Designing a minibinder for a NadR/Ttd14 AAA domain-containing protein

The target is a NadR/Ttd14 AAA domain-containing protein from Bacteroidota, possibly just one of its domains.

Target sequence: MFKVVVTGPESTGKTEICKFLAASFETVFIPEYARQYIVSLNRPYTFEDVESIARMQVEQLRQYRDVKLPILFLDTYLIITKVWFREVYGLIPDWIDQCLADAGIDLFLLCYYDIEWIPDPIRENPGPRRAFLYESYLKEIKALGRPCEVIRGSGTERFDNAKRVVGKHFTYGSHKP

Starting binder: RIFFFWVSNPESPYDYMVEVTYKDGKIYVKLMKIDKTTNKPVSEWEEVDEDDASDDKKKAYDLAKRILERQ

A model of the two together, with the target as the first chain:
């Protein structure tokens, strides 16, 4: 099964790209649990909550270990969560890197922060934090040694670019076990 | 065993989040209706039987069943 993680800074269209790609390749995607988890809390989140999110991401992917879909999309995986641990707590659980390595992700799509730029921000650039997060994610993906494609553009061009780069790495019936 | 996935259907006014539980040789499917614009839930989790499924629910149920049949 070919595994594609869609990742990037907040509000870069990760979920919309996942929806488009899953429909285009006649498959499903694993949704981002961190958003649902945090929204459901009636209290500030803790280190243990972020650890629970990370373990949930690992477990959800493990449920697909024997599923014979040709391709599966994930709305985020441990890259964002790893950077989250480092930035908020200065501490990354020991098991994160091994789980990233064991996941066997075939392709990362890294969404660029150009789409929030387009709707309306004539004001100062919110970009210093988002640019920092983007570079942090890129660095972590490169350190993992897996293929990474950057997704740029707006509107239908952005979706078409995402579909094109996935099609460059994945072909039906030629996927190795 | 518990699966979570998102089903997107361009022909539907809604998307669905799907929970599939496999327990004791039985499958249990729950659906949550999602607003396609906000990506937020607009229903509770609803159990769905094969015979109770209609239109959009049937598509999501059939996909869940297809994923499990390859075990």
């Amino acid at each position: 099964m070919f595994k594609v993680v869609v990742t990037g800074p907040e509000s870069t269209g990760k979920t919309e790209i996942c929806k488009f790609l899953a429909a285009s390749f006649e498959t499903v995607f694993i949704p981002e649990y961190a958003r649902q988890y945090i929204v459901s809390l009636n209290r500030p989140y803790t280190f243990e909550d972020v650890e629970s999110i990370a373990r949930m991401q690992v477990e959800q992917l493990r449920q697909y270990r024997d599923v014979k879909l040709p391709i599966l999309f994930l709305d985020t995986y441990l890259i964002i969560t790893k950077v989250w641990f480092r930035e908020v707590y200065g501490l990354i659980p020991d098991w994160i890197d091994q789980c990233l390595a064991d996941a066997g992700i075939d392709l990362f799509l890294l969404c660029y922060y150009d789409i929030e730029w387009i709707p309306d921000p004539i004001r100062e650039n919110p970009g210093p934090r988002r640019a920092f997060l983007y570079e942090s994610y890129l660095k972590e993906i490169k350190a993992l040694g897996r293929p990474c494609e950057v997704i740029r553009g707006s509107g239908t061009e952005r979706f078409d670019n995402a579909k094109r780069v996935v099609g460059k790495h994945f072909t039906y019936g030629s996927h190795k076990p | 065993r518990i699966f979570f996935f998102w089903v997107s259907n361009p022909e539907s006014p809604y998307d669905y989040m799907v929970e599939v539980t496999y327990k004791d040789g039985k499958i249990y499917v729950k659906l949550m209706k999602i607003d396609k614009t906000t990506n937020k839930p607009v229903s509770e989790w609803e159990e769905v039987d094969e015979d109770d499924a209609s239109d959009d629910k049937k598509k999501a149920y059939d996909l869940a069943k297809r994923i499990l049949e390859r075990q």

All structures and binding outcomes here are computed predictions, not measurements.

Problem: Binder F4, on the first strand, rests on target Q60 and hydrogen-bonds through its backbone to Q60 and Y64. Binder D15, on the second strand, forms a salt bridge with target K19. Will F4D+D15Q let the binder engage the target more strongly?

Solution: No, it is predicted to bind far less strongly, with no reliable placement on the target. Losing the ring, the salt bridge or both could be responsible. The starting design remains the parent, the best so far.

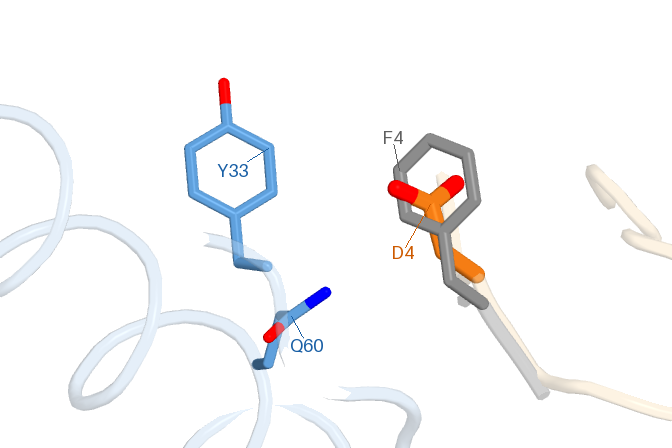
F4D beside target Y33 and Q60, with the old side chain gray, the new one orange and target residues blue. Only one of the repeated predictions is pictured each time, with dashes for its possible hydrogen bonds; the text goes by what most predictions agree on, which may be fewer bonds.

Problem: Binder F5, on the first strand, lies against target V28. Does F5A cost us anything in binding?

Solution: Yes, predicted binding drops, and the docking becomes uncertain. Alanine is probably too small to cover the nonpolar valine. The parent stays.

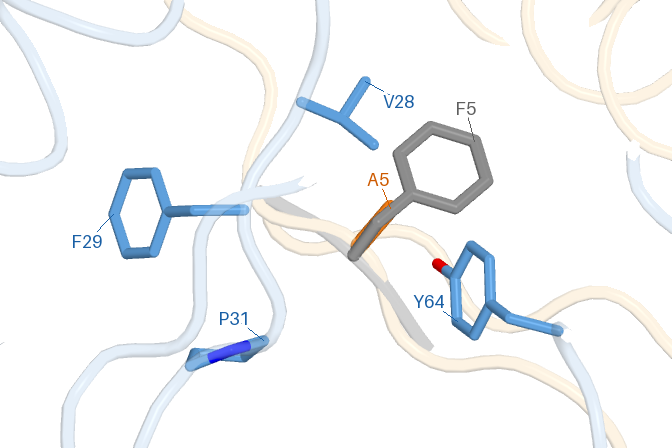
F5A with target V28, F29, P31 and Y64.

Problem: Binder D15 pairs with the positive charge of target K19. Rate D15E: helps, hurts, or neutral?

Solution: It hurts badly in the prediction, leaving no dependable complex, and is dropped. Glutamate keeps the charge but is one carbon longer, so aspartate's exact reach may matter. Glutamine in the first round was longer too.

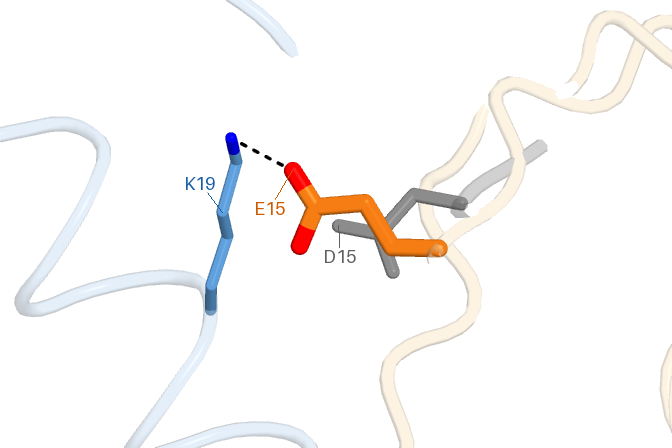
D15E next to target K19.

Problem: Binder E44 sits in a loop without lasting target contact. Will E44D strengthen binding?

Solution: No, predicted binding is about the same. D44 makes no lasting contact either, so shortening this acid probably leaves the interface undisturbed. The parent is kept.

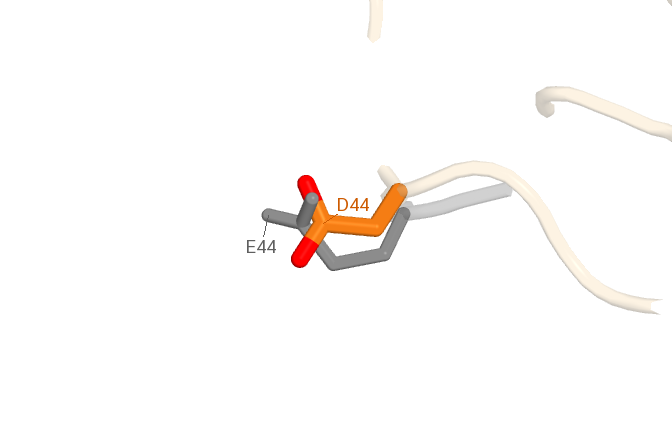
E44D, with no target residue near enough to draw.

Problem: Binder F3, on the first strand, nestles against target Q63, Y64 and V67. Binder I67, on the helix, touches target V28, V67 and L69. Is there a cost to F3S+I67L?

Solution: Yes, a large predicted loss, with no trustworthy binding position. Small, polar serine seems the likelier cause, since leucine preserves nonpolar bulk, but this round cannot separate them. Neither is kept.

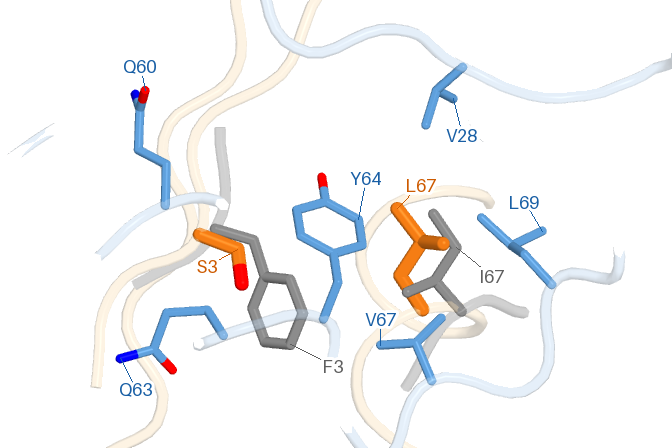
F3S and I67L with target V28, Q60, Q63, Y64, V67 and L69.

Problem: Binder F3 and F4 cover the target around Q60, Q63, Y64 and V67, while binder helix residues L63 and I67 both touch target V28. How does F3E+F4L+L63S+I67L rate?

Solution: It hurts greatly in the model, which finds no convincing docking. Two nonpolar contact residues turn polar at once, plausibly spoiling the packing, though no single mutation can be blamed. The parent stands.

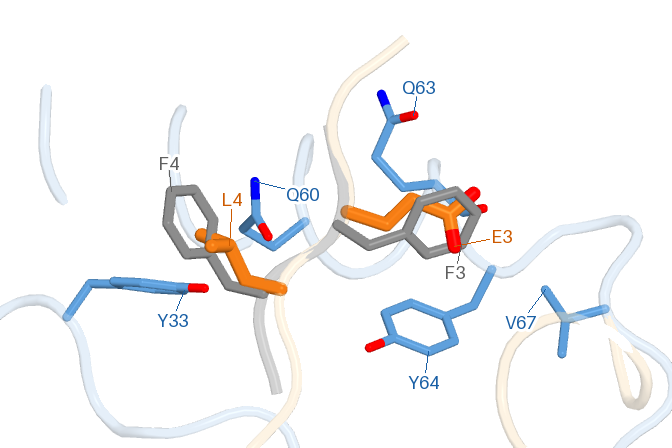
F3E and F4L, laid onto the parent's pose, with target Y33, Q60, Q63, Y64 and V67.

Problem: Binder F4 has its ring on target Q60 and its backbone bonded to Q60 and Y64. Will F4E make the binder hold more tightly?

Solution: Yes, predicted binding is stronger, and this becomes the parent. E4 only grazes target P31 and Y64, while binder S8 gains a hydrogen bond to the backbone of target K19. The strand may settle differently, but E4's own contacts do not explain the gain. The ring is evidently dispensable, which points toward D15Q, or aspartate's shorter reach at position 4, in the first round's loss.

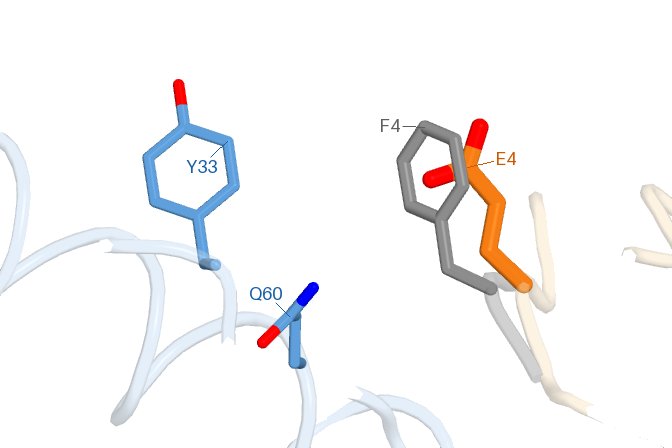
F4E near target Y33 and Q60.

Problem: Binder I67 now touches target V67 and L69, and the terminal binder residue Q71 brushes target D66. Does I67L+Q71M sacrifice any binding?

Solution: Yes, predicted binding falls, so the pair is discarded. L67 keeps only target L69, which binder R70 now also touches, and M71 takes up target V67. Binder S8 loses its hydrogen bond to target K19, suggesting that repacking the helix end shifts distant contacts.

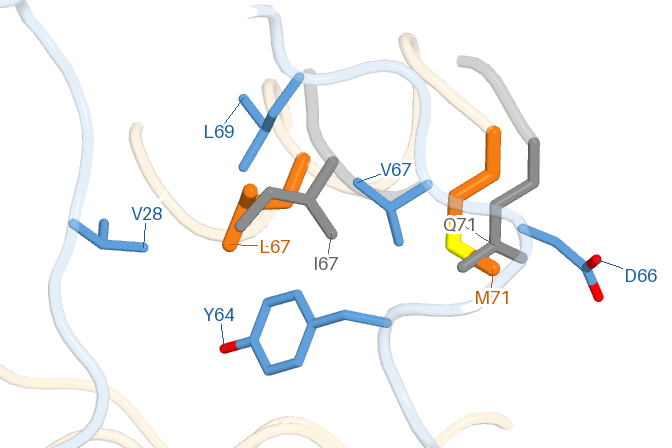
I67L and Q71M with target V28, Y64, D66, V67 and L69.

Problem: Binder F5 covers target V28, and the backbone of binder loop residue K36 hydrogen-bonds to target K19. Is F5W+K36P helpful, harmful or neutral?

Solution: It is predicted to be very harmful, with no credible bound arrangement. Tryptophan may crowd a site where alanine seemed too small, and proline may distort the loop. Either could suffice, and the parent is unchanged.

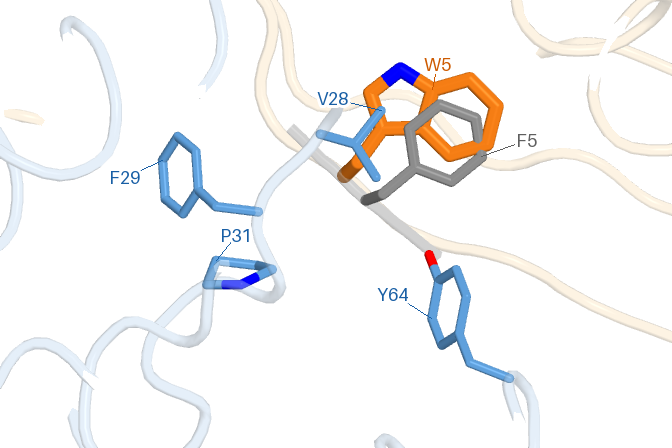
F5W with target V28, F29, P31 and Y64.

Problem: Binder L63 leans on target V28. Binder R70, just past the helix, lies against target K68 and hydrogen-bonds to its backbone. Will L63N+R70N improve the grip?

Solution: No, the modelled grip is weaker, and both are dropped. The asparagines still touch those target residues, but position 70 loses its hydrogen bond. Binder R66 gains one to the backbone of target E26, while binder S8 loses its bond to target K19 and binder I67 leaves target L69. Short, polar side chains probably support this edge less well.

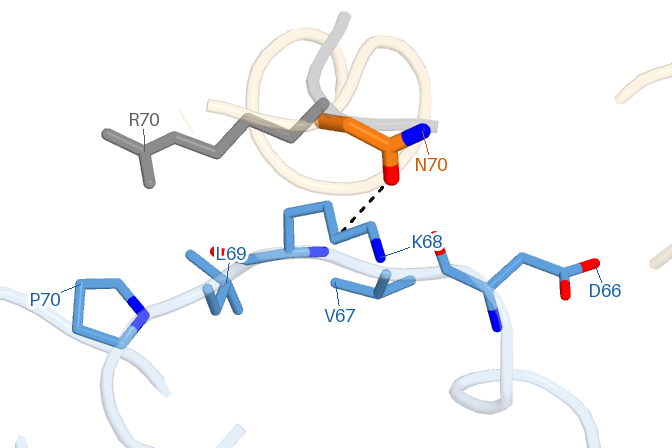
R70N with target D66, V67, K68, L69 and P70.

Problem: Binder R1 hydrogen-bonds to the backbone of target Q63, and binder F3 sits against target Q63, Y64 and V67. Do we lose binding with R1Q+F3L?

Solution: No, predicted binding improves, making this the new parent. Q1 and L3 preserve those contacts, and the backbone of binder I2 adds a hydrogen bond to target Q63. Leucine stays nonpolar, unlike the serine and glutamate tried earlier, and may let the strand lie closer. The credit belongs to the pair.

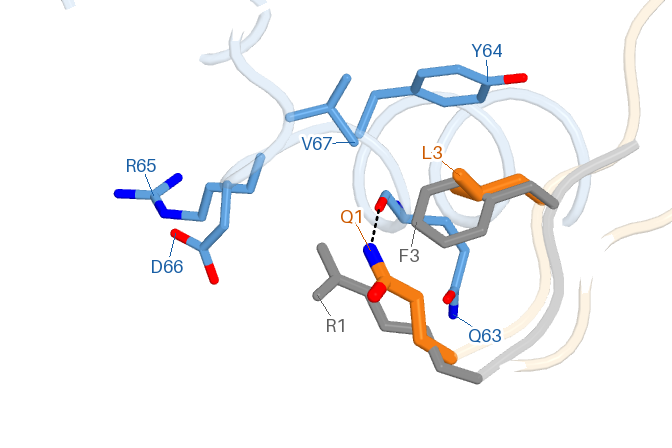
R1Q and F3L with target Q63, Y64, R65, D66 and V67.

Problem: Binder I2 bonds through its backbone to target Q63, and binder I67 touches target V67 and L69. Binder V20, on the second strand, and L68, on the helix, have no persistent target contact. What is the verdict on I2T+V20I+I67L+L68F?

Solution: It helps predicted binding, and all four are carried forward. T2 only skims target Q63, I20 stays clear, and L67 lies on target T27 and L69. F68 reaches target V28, Y64, V67 and L69. Binder W6 adds contact with target P31, binder R66 forms a salt bridge with target E26, and binder R70 leaves target K68.

The new ring filling a nonpolar patch is an appealing explanation, though L68F is not tested alone. I67L also appeared in three weaker variants, so its effect may depend on its neighbors.

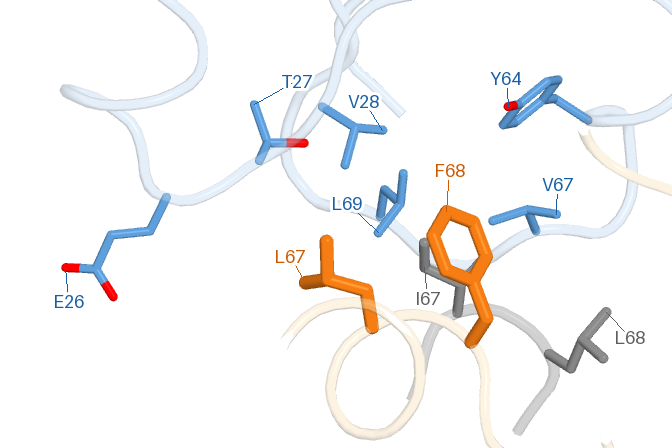
I67L and L68F with target E26, T27, V28, Y64, V67 and L69.

Problem: Binder W6, on the first strand, lies across target K19, F29 and P31 and pairs backbone to backbone with F29. Binder Y28, on the third strand, makes no regular target contact. Will W6E+Y28V bind more strongly?

Solution: No, far less strongly by prediction, and the parent stays. E6 keeps its backbone bond and packing with target F29 but gives up K19 and P31, and binder position 28 remains out of contact. Binder S8 and K36 lose their hydrogen bonds to target K19, which the large ring may have helped position.

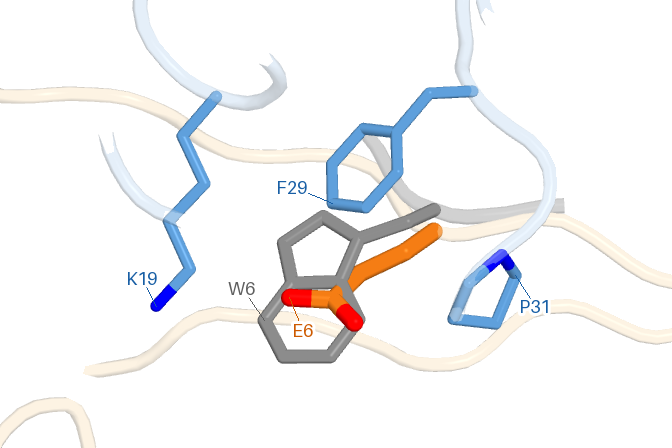
W6E with target K19, F29 and P31.

Problem: Binder W6 spans target K19, F29 and P31. Binder loop residue S8 touches target K19 and bonds to its backbone, while binder M32 (third strand) and E50 (a loop) lack stable contacts. Does W6E+S8V+M32Q+E50D cost any binding?

Solution: Yes, the predicted loss is large, and none is kept. E6 retains the backbone bond and touches target F29 and P31. V8 packs against target K19 and F29 but has no hydroxyl for hydrogen bonding, and Q32 and D50 stay clear. Valine apparently cannot make up for the missing ring.

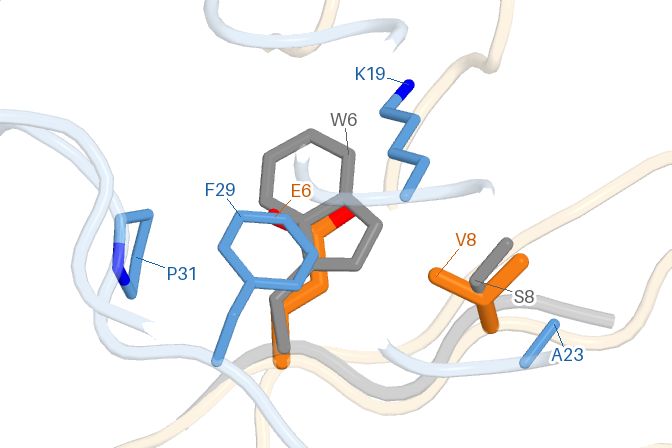
W6E and S8V with target K19, A23, F29 and P31.

Problem: Binder W6 covers target K19, F29 and P31 and shares a backbone hydrogen bond with F29. Rate W6E alone: helps, hurts, or neutral?

Solution: It hurts severely in the prediction and is rejected. E6 holds only target F29, and although binder D15 now packs on target K19, binder S8 and K36 lose their bonds to it. This mutation is enough to account for the previous two losses. Even near a lysine, an acid seems a poor substitute for a broad ring that can cover proline, phenylalanine and the lysine's hydrocarbon stem.

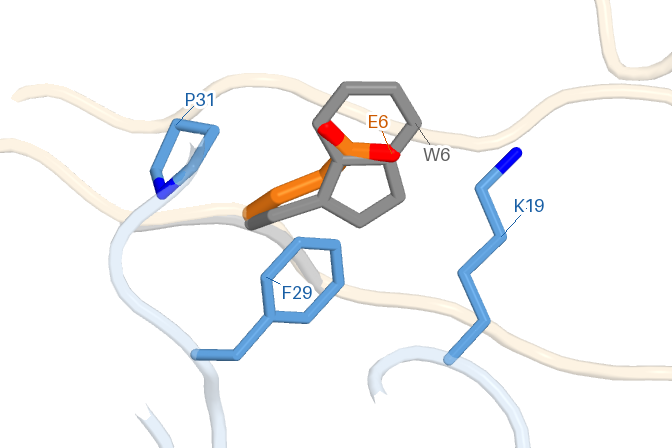
W6E alone, with target K19, F29 and P31.

The best design overall comes from round 12 and carries R1Q+I2T+F3L+F4E+V20I+I67L+L68F. It is predicted to bind far better than the start, with a confidently modelled interface.

Final binder: QTLEFWVSNPESPYDYMVEITYKDGKIYVKLMKIDKTTNKPVSEWEEVDEDDASDDKKKAYDLAKRLFERQ

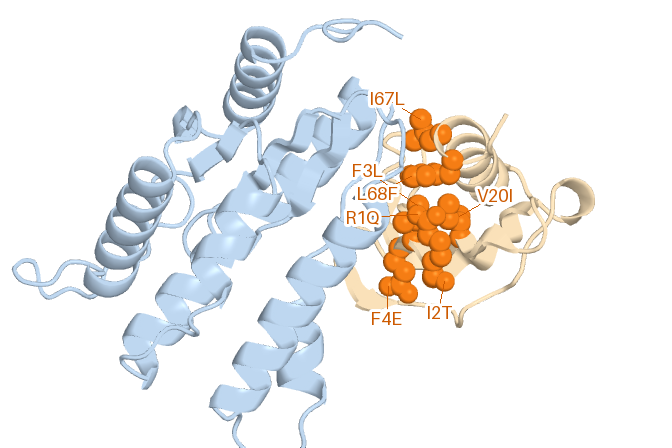
The final complex, with the target pale blue, the binder pale orange and side chains that differ from the start as orange spheres.

The predictions favor a binder strand paired with the backbone of target F29, with tryptophan at binder position 6 over target K19, F29 and P31, and phenylalanine at 5 on target V28. Binder position 3 suits a nonpolar residue such as leucine against target Q63 and Y64. Position 4 favors glutamate over phenylalanine, and in the final model it hydrogen-bonds to target Y33.

Around target K19, the favored design has hydrogen bonds from binder S8, N39 and the K36 backbone, and keeps aspartate at 15. On the binder helix, it places L67 and F68 over the patch formed by target T27, V28, Y64, V67 and L69, with binder R66 pairing with target E26.

The predictions most clearly disfavor glutamate at binder positions 6 and 15 and alanine at 5. Polar residues at 3 or 63, tryptophan at 5 and proline at 36 also look risky, though each is tried only alongside other mutations.